Mutating a nanobody against a mycobacterial STAS domain protein

The surface this nanobody covers, on a STAS domain protein from Mycobacterium, is built from loops and helices, with hydrophobic side chains lying among charged ones.

Target sequence: MSASENLSAVEGATLPHPCNAVDCAGARLFAHARSLATVVRVDGAIDAANANLVALAVRRISQIPSPLILDLSPLEFLGIAGFRELLVIHDEHRQAQLPCGVVVGSALRRLLEIFADHGLIIVDSVPEALRLIEEGMCERRESLSALAGKSDSRPSSASSAGTGG

Starting nanobody: QVQLQESGGGLVQAGGSLRLSCAASGSISSIYPMGWYRQAPGKEREFVAAITTSGLTNYADSVKGRFTISRDNAKNTVYLQMNSLKPEDTAVYYCAVKKFWDPNKNYWGQGTQVTVSS

Co-folded model of the target and the binder:
């Protein structure tokens, strides 16, 4: 145990032994809570046998009302049943007016070539998704500051431009 | 908050080509994805093509192999190259985006008319 580690803000750290993951019968889910979103990385395979189990695990981890980033880049296989569950989870976040971004790997890319109007919000990477969430929060803060006449931590001229003078 | 400006429509003979452009401006740092829809008179608006910032594309079956969507990230502009045009491609073409944080709302351009004569 390092004395330099901040124990008051310990987050899920990478361990020297195998990572703690939620096992879903052929797929593994690795969750990490970030300040702006829950990040769930999925590896392995999602087929008809485990799609419902994966979906239940994602819901338990994601806990609306928080934004969700699904990192499917390491996923090796995604069948139609898993794709349908992904669409349902995405729609649940849409109904809650929360972002749900999906990082694409080879397995999902093949399905996206087939399904033209899927409705998913595809992002290039987890860092990109986090930036998009942060920027959206700042846009909302600027809008609220304009109505209330307050400035916030944003250095732009938003308070002077948004207050109407 | 997001402004979309379409251009490039017009009248063209069947078998011809057109290139549509859609430039996004305003609060564009959180917009995603960019795509094209079309609406013929008396018909519902239908999906045509979409592209992500990383360049992943999808197309409606009716346009695959004839239409190509591309984007210039530096200009926040998407293009729709339409080849081998048919009279049934006649429609108003709309550019669309979503904001990442507001997934329930699409932002639409005013549309550009494409007319394909036989």
């Amino acid at each position: 145990m390092s004395a330099s580690e901040n124990l008051s803000a310990v987050e899920g750290a990478t361990l020297p032994h195998p990572c703690n993951a939620v096992d879903c019968a052929g797929a593994r889910l690795f969750a990490h809570a970030r300040s702006l979103a829950t990040v769930v990385r999925v590896d392995g395979a999602i087929d008809a046998a485990n799609a419902n189990l994966v979906a239940l695990a994602v819901r338990r981890i994601s806990q609306i009302p928080s934004p969700l980033i699904l990192d499917l880049s390491p996923l090796e296989f995604l069948g139609i049943a898993g794709f349908r569950e992904l669409l349902v989870i995405h729609d649940e976040h849409r109904q809650a007016q929360l972002p749900c971004g999906v990082v694409v790997g080879s397995a999902l890319r093949r399905l996206l070539e087939i399904f033209a109007d899927h409705g998913l919000i595809i992002v290039d990477s987890v860092p990109e998704a986090l930036r998009l969430i942060e920027e959206g929060m700042c846009e909302r803060r600027e809008s609220l500051s304009a109505l209330a006449g307050k400035s916030d931590s944003r250095p732009s001229s938003a308070s002077s431009a948004g207050t109407g003078g | 908050q997001v402004q979309l400006q379409e251009s490039g429509g017009g009248l063209v003979q069947a078998g011809g080509s057109l290139r549509l452009s859609c430039a996004a401006s305003g609060s564009i740092s959180s917009i995603y994805p960019m795509g094209w829809y079309r609406q013929a008179p008396g018909k519902e608006r239908e999906f045509v093509a979409a592209i992500t910032t990383s360049g992943l594309t999808n197309y409606a079956d009716s346009v695959k192999g004839r239409f190509t969507i591309s984007r210039d990230n530096a200009k926040n502009t998407v293009y729709l190259q339409m080849n081998s045009l048919k009279p049934e491609d006649t429609a108003v073409y709309y550019c669309a985006v979503k904001k990442f944080w507001d997934p329930n709302k699409n932002y639409w351009g005013q549309g550009t008319q494409v007319t394909v004569s036989s």

Every structure and every change in binding described here is computed, and none has been checked by experiment. Numbering runs sequentially along each chain, not by an antibody scheme. Mutations are always in the binder, and "the parent" is the best design so far.

1. W101F alters a CDR3 tryptophan that rests against target P67, P99, I133, G136, M137 and R140. Where does this variant land relative to the parent? On par, by prediction, so the parent stays. Phenylalanine gives up target P67 and I133 but keeps the rest, suggesting that the larger ring is dispensable.

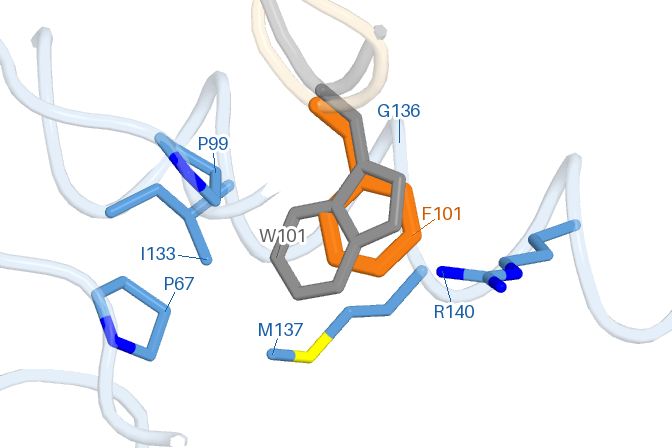
W101F, with the old side chain in gray, the new one in orange, and target residues including P99, I133 and M137 in blue. In every panel, a dashed line is a polar contact in that particular model; the description keeps to bonds found in a majority of the models.

2. T52L replaces a CDR2 threonine lying against target I122. Does the variant hold the target more tightly? Seemingly not; its predicted grip loosens, and it is dropped. The leucine cannot be placed reliably, but a longer side chain without a hydroxyl may fit this spot poorly.

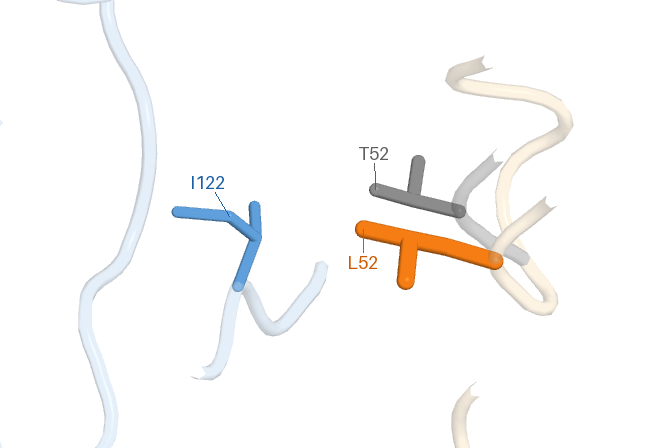
T52L beside target I122.

3. Y32K, S54F and F100L come together. Binder Y32 touches target I121 and I122, hydrogen-bonding to the latter's backbone; S54 bonds to target D124; and F100 sits among target P99, G101, I121, V123, L132 and I133. Is this a stronger binder than the parent, or a weaker one? A weaker one, as computed, and the parent stands. No dependable structure emerges, so lost hydrogen bonds and a charge beside hydrophobic residues are only possible causes.

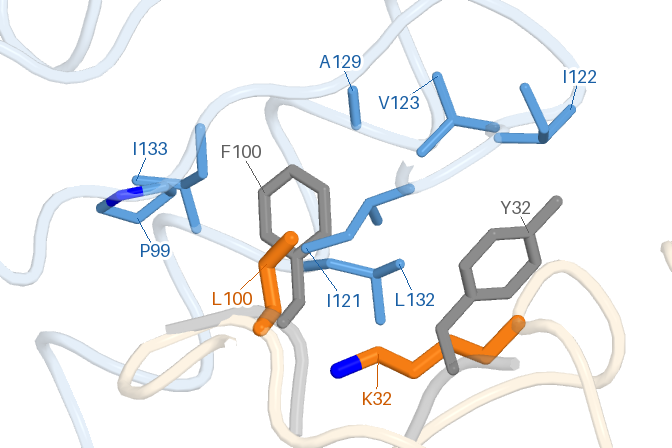
F100L and Y32K near target I121, I122, L132 and I133.

4. W101S removes the ring that spans the target from P67 and P99 to the helix bearing M137. How does binding compare with the parent's? It is predicted to be comparable, and tryptophan stays. Serine touches only target G136. Binder S29 gains a hydrogen bond to target E139, while T52 leaves target I122 and L56 leaves target V104. The tryptophan apparently contributes less than its broad footprint suggests, or the new bond compensates.

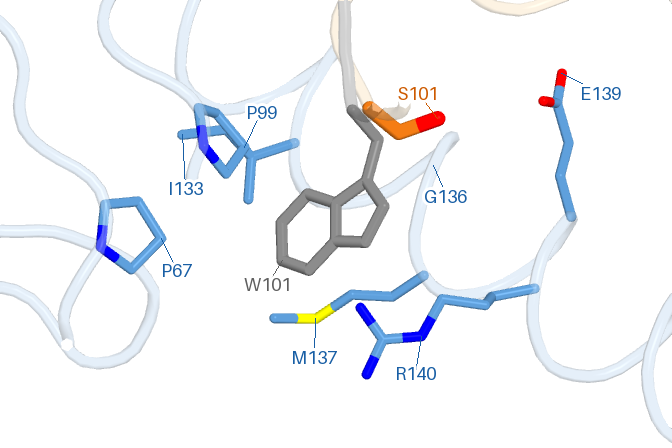
W101S with target P99, G136, M137 and E139.

5. T52I and P103K change the threonine beside target I122 and a CDR3 proline against target R94. Does the pair raise, lower or preserve binding? It lowers predicted binding and is set aside. The new contacts are uncertain. Isoleucine may share leucine's difficulty at position 52, and lysine may be repelled by target R94, but the effects cannot be separated.

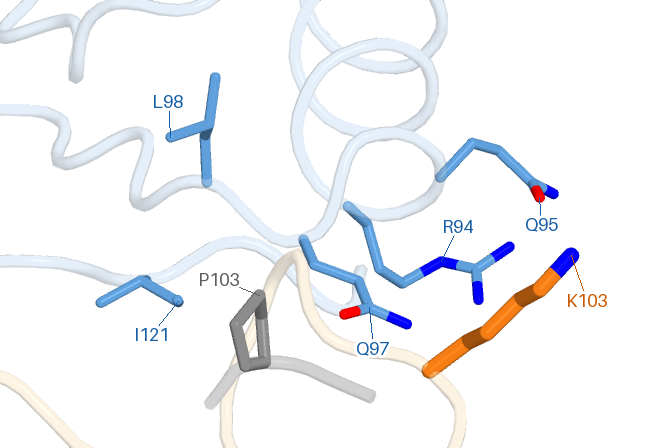
P103K, overlaid on the parent's pose, near target R94, Q97 and L98.

6. S29L and K99L replace a CDR1 serine that grazes target E135 and E139, and a CDR3 lysine salt-bridged to that same E139. Where does this variant fall against the parent? Below it in the prediction, so neither mutation is kept. Its geometry is unresolved, though leucine cannot form a salt bridge, and greasy side chains plausibly suit this acidic patch badly.

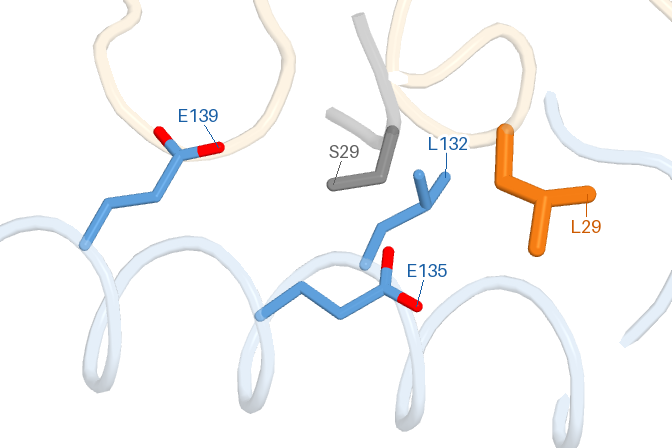
S29L, overlaid on the parent's pose, near target L132, E135 and E139.

7. Y32P and F100K replace the tyrosine bonded to the backbone of target I122 and the phenylalanine among target I121, L132 and I133. Is the hold any tighter? Seemingly not; the modelled grip loosens greatly, and the parent remains. Without a trustworthy pose, we can only infer that burying lysine is costly, that proline disturbs CDR1, or both.

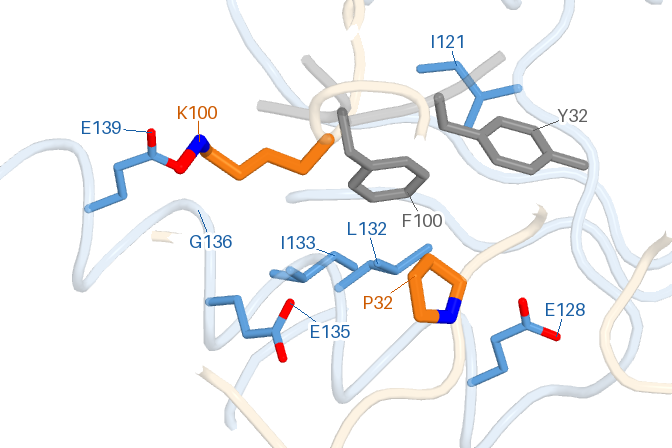
F100K and Y32P with target I121, L132 and I133.

8. T53N changes a CDR2 threonine that only brushes target D124 and E128, while F100M changes the ring in the hydrophobic patch. Which describes the variant, stronger or weaker? Stronger, by prediction, and it becomes the parent. N53 hydrogen-bonds to target E128, and M100 nestles against target P99, I121, L132 and I133. Either the added bond or methionine's flexible, still nonpolar chain could be responsible.

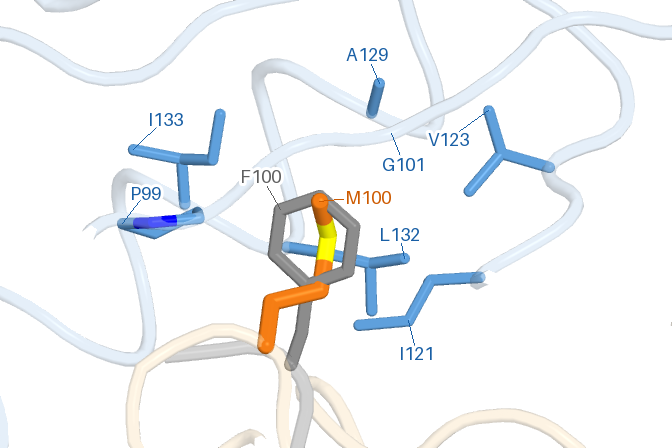
F100M among target P99, I121, L132 and I133.

9. S54G strips the side chain from a serine that leans on target D124 and bonds to it through both hydroxyl and backbone. How does the binder now compare? It is expected to bind better, and glycine is carried forward. The backbone bond to target D124 survives, and the backbone of binder S30 gains one to target E139. Glycine may let CDR2 settle with less strain.

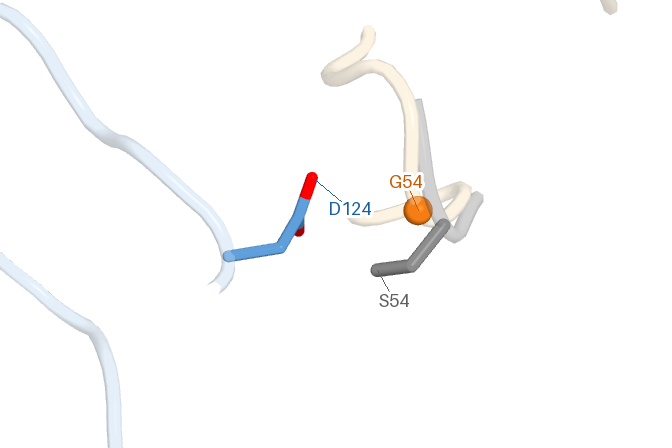
S54G beside target D124.

10. Y32E replaces a tyrosine now touching target I122, V123 and L132, and W101L a tryptophan that now also bonds to the backbone of target I133. Is binding raised, lowered or preserved? Sharply lowered, as computed, so both are discarded. E32 touches target L132 but lies near the like charge of target D124. L101 keeps the helix contacts, while binder M100 loses target I121 and S30 loses its backbone bond to target E139. Since position 101 tolerates other replacements, the glutamate is the likelier cause.

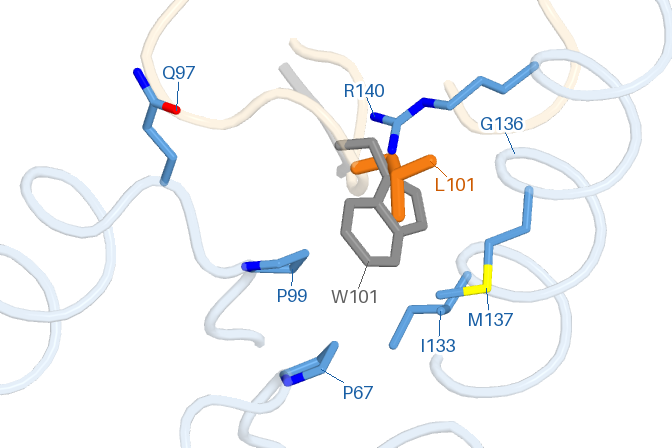
W101L with target P99, I133, M137 and R140.

11. P33R changes a CDR1 proline with no steady partner, and N53T reverts the asparagine bonded to target E128. Where does this variant land? Above the parent in predicted binding, and it takes over. R33 forms a salt bridge with target D117, while T53 makes only glancing contact. Binder Y32 shifts from target I122 and V123 to I121, and W101 reaches target L98. The charge pair probably outweighs the surrendered hydrogen bond, though neither mutation is tested alone.

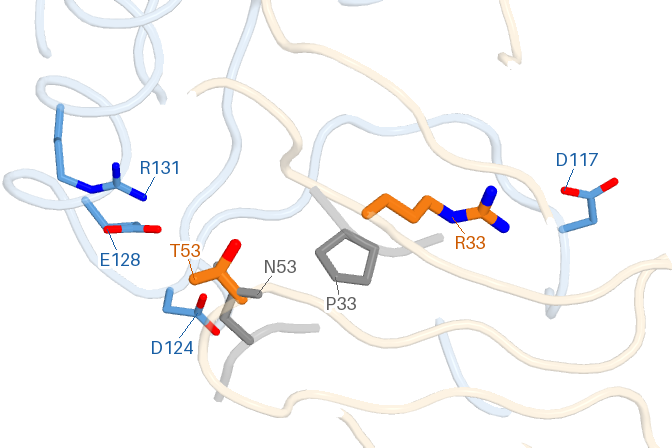
N53T and P33R with target D117, D124 and E128.

12. L56I, P103F and K105F arrive together. Binder L56 now only skims target V104, R109, I122 and D124; P103 rests on target R94; and K105 has no lasting contact. Does this variant grip more tightly? Seemingly yes, in the model, and all three mutations are kept. I56 settles against target V104 and R109, F103 spreads over target R94, Q97, L98, P99 and I121, and binder Y32 picks up target L132. F105 finds no steady partner, so better nonpolar packing at 103 and 56 is the likely explanation.

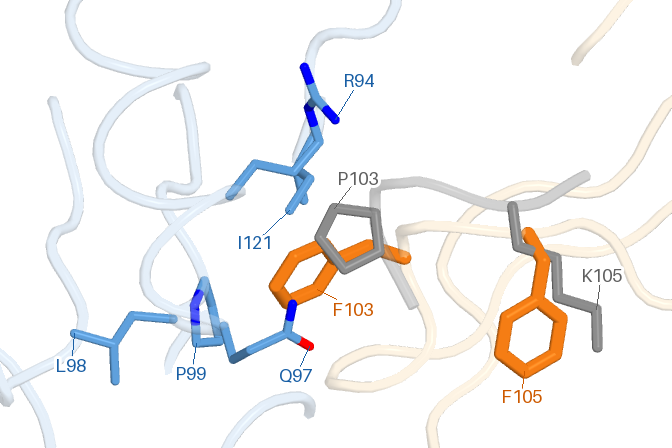
P103F and K105F with target R94, Q97, L98, P99 and I121.

13. G54S and F103P restore starting residues in place of the glycine bonded to target D124 and the ring lying between target R94 and I121. A stronger binder, or a weaker one? Far weaker, by prediction, and the parent is unchanged. S54 touches target D124 without the backbone bond, and P103 reaches only target I121. Binder I28, Y32 and F47 also lose contacts. Both reversals probably cost something, consistent with variants 9 and 12.

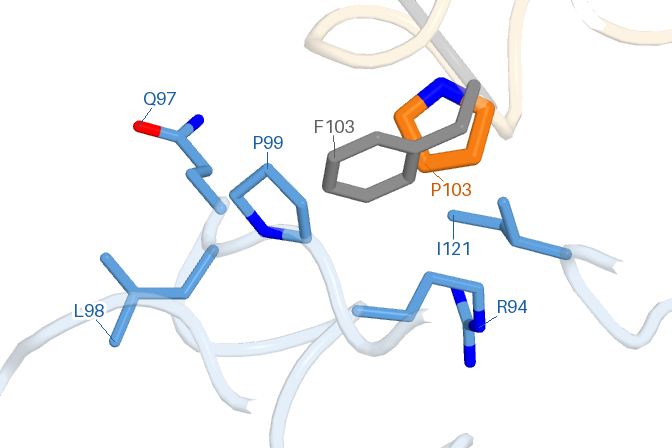
F103P near target R94, L98, P99 and I121.

14. I28V alters a CDR1 residue whose backbone bonds to target E139, and N58Q lengthens a CDR2 side chain bonded to the backbone of target A116. How does binding compare afterward? It is computed to be similar, so the parent is retained. V28 keeps its bond, Q58 switches to the backbone of target L112, and framework F47 loses target D117. One hydrogen bond seems to substitute for another.

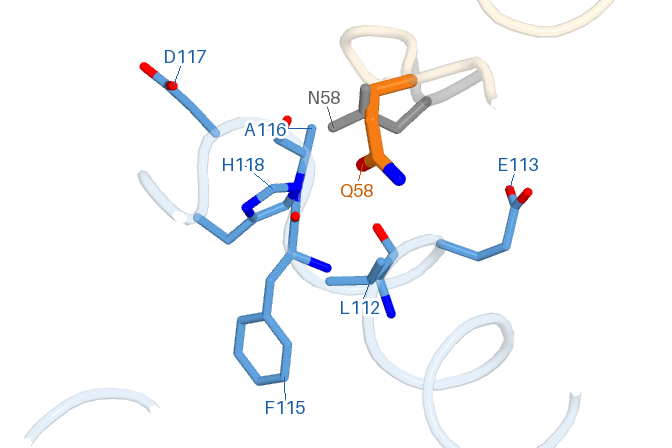
N58Q with target L112, A116 and D117.

15. S30P replaces a CDR1 serine that touches target E135 and bonds to target E139 through backbone and side chain. Does it raise, lower or preserve binding? It lowers predicted binding greatly, and serine stays. P30 scarcely reaches target L132 and E135, and binder S27 slips off target E139. Proline has neither an amide hydrogen nor a hydroxyl to offer a carboxylate, which likely explains the loss.

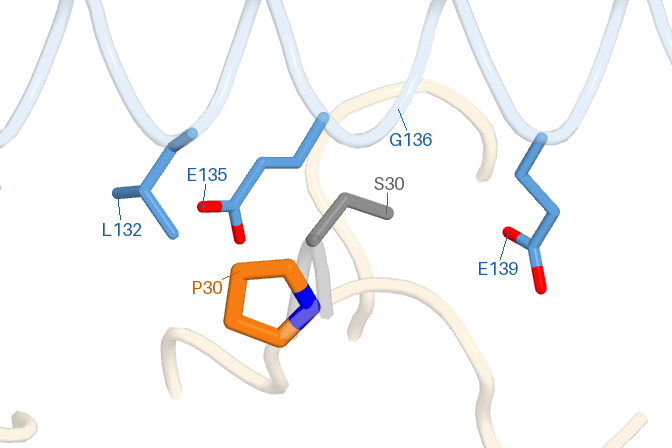
S30P near target L132, E135 and E139.

The best design overall is variant 12, carrying P33R, S54G, L56I, F100M, P103F and K105F. It is predicted to bind far better than the starting nanobody, with a confidently modelled interface.

Final sequence: QVQLQESGGGLVQAGGSLRLSCAASGSISSIYRMGWYRQAPGKEREFVAAITTGGITNYADSVKGRFTISRDNAKNTVYLQMNSLKPEDTAVYYCAVKKMWDFNFNYWGQGTQVTVSS

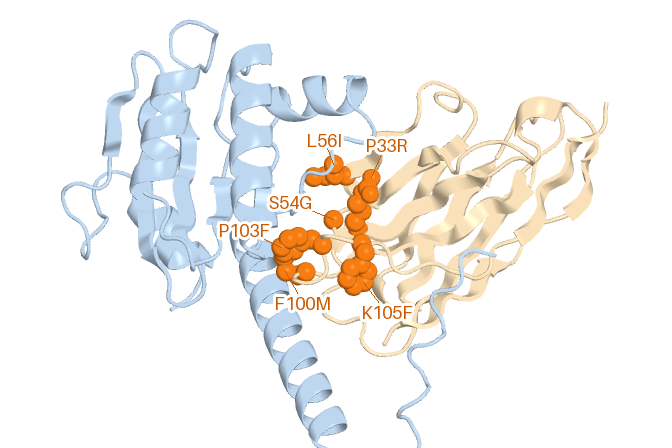
The final complex, with the target in pale blue, the binder in pale orange and side chains that differ from the start as orange spheres.

What, then, does this target want? Over its hydrophobic patch, around P99, I121, L132 and I133, the predictions favor uncharged packing from binder Y32, M100 and F103, with I56 against target V104 and R109. Position 101 is forgiving despite its broad contact, at least in the starting design.

At the target's acidic residues, the predictions favor complementary partners: binder R33 for target D117, the backbone of binder G54 for target D124, and binder S30 and K99 for target E139. They disfavor proline at 30 and a larger aliphatic residue at 52. Less certainly, because these mutations come in combinations, they also argue against charge at 32 or 100, proline at 32, lysine or proline at 103, and leucines facing target E139.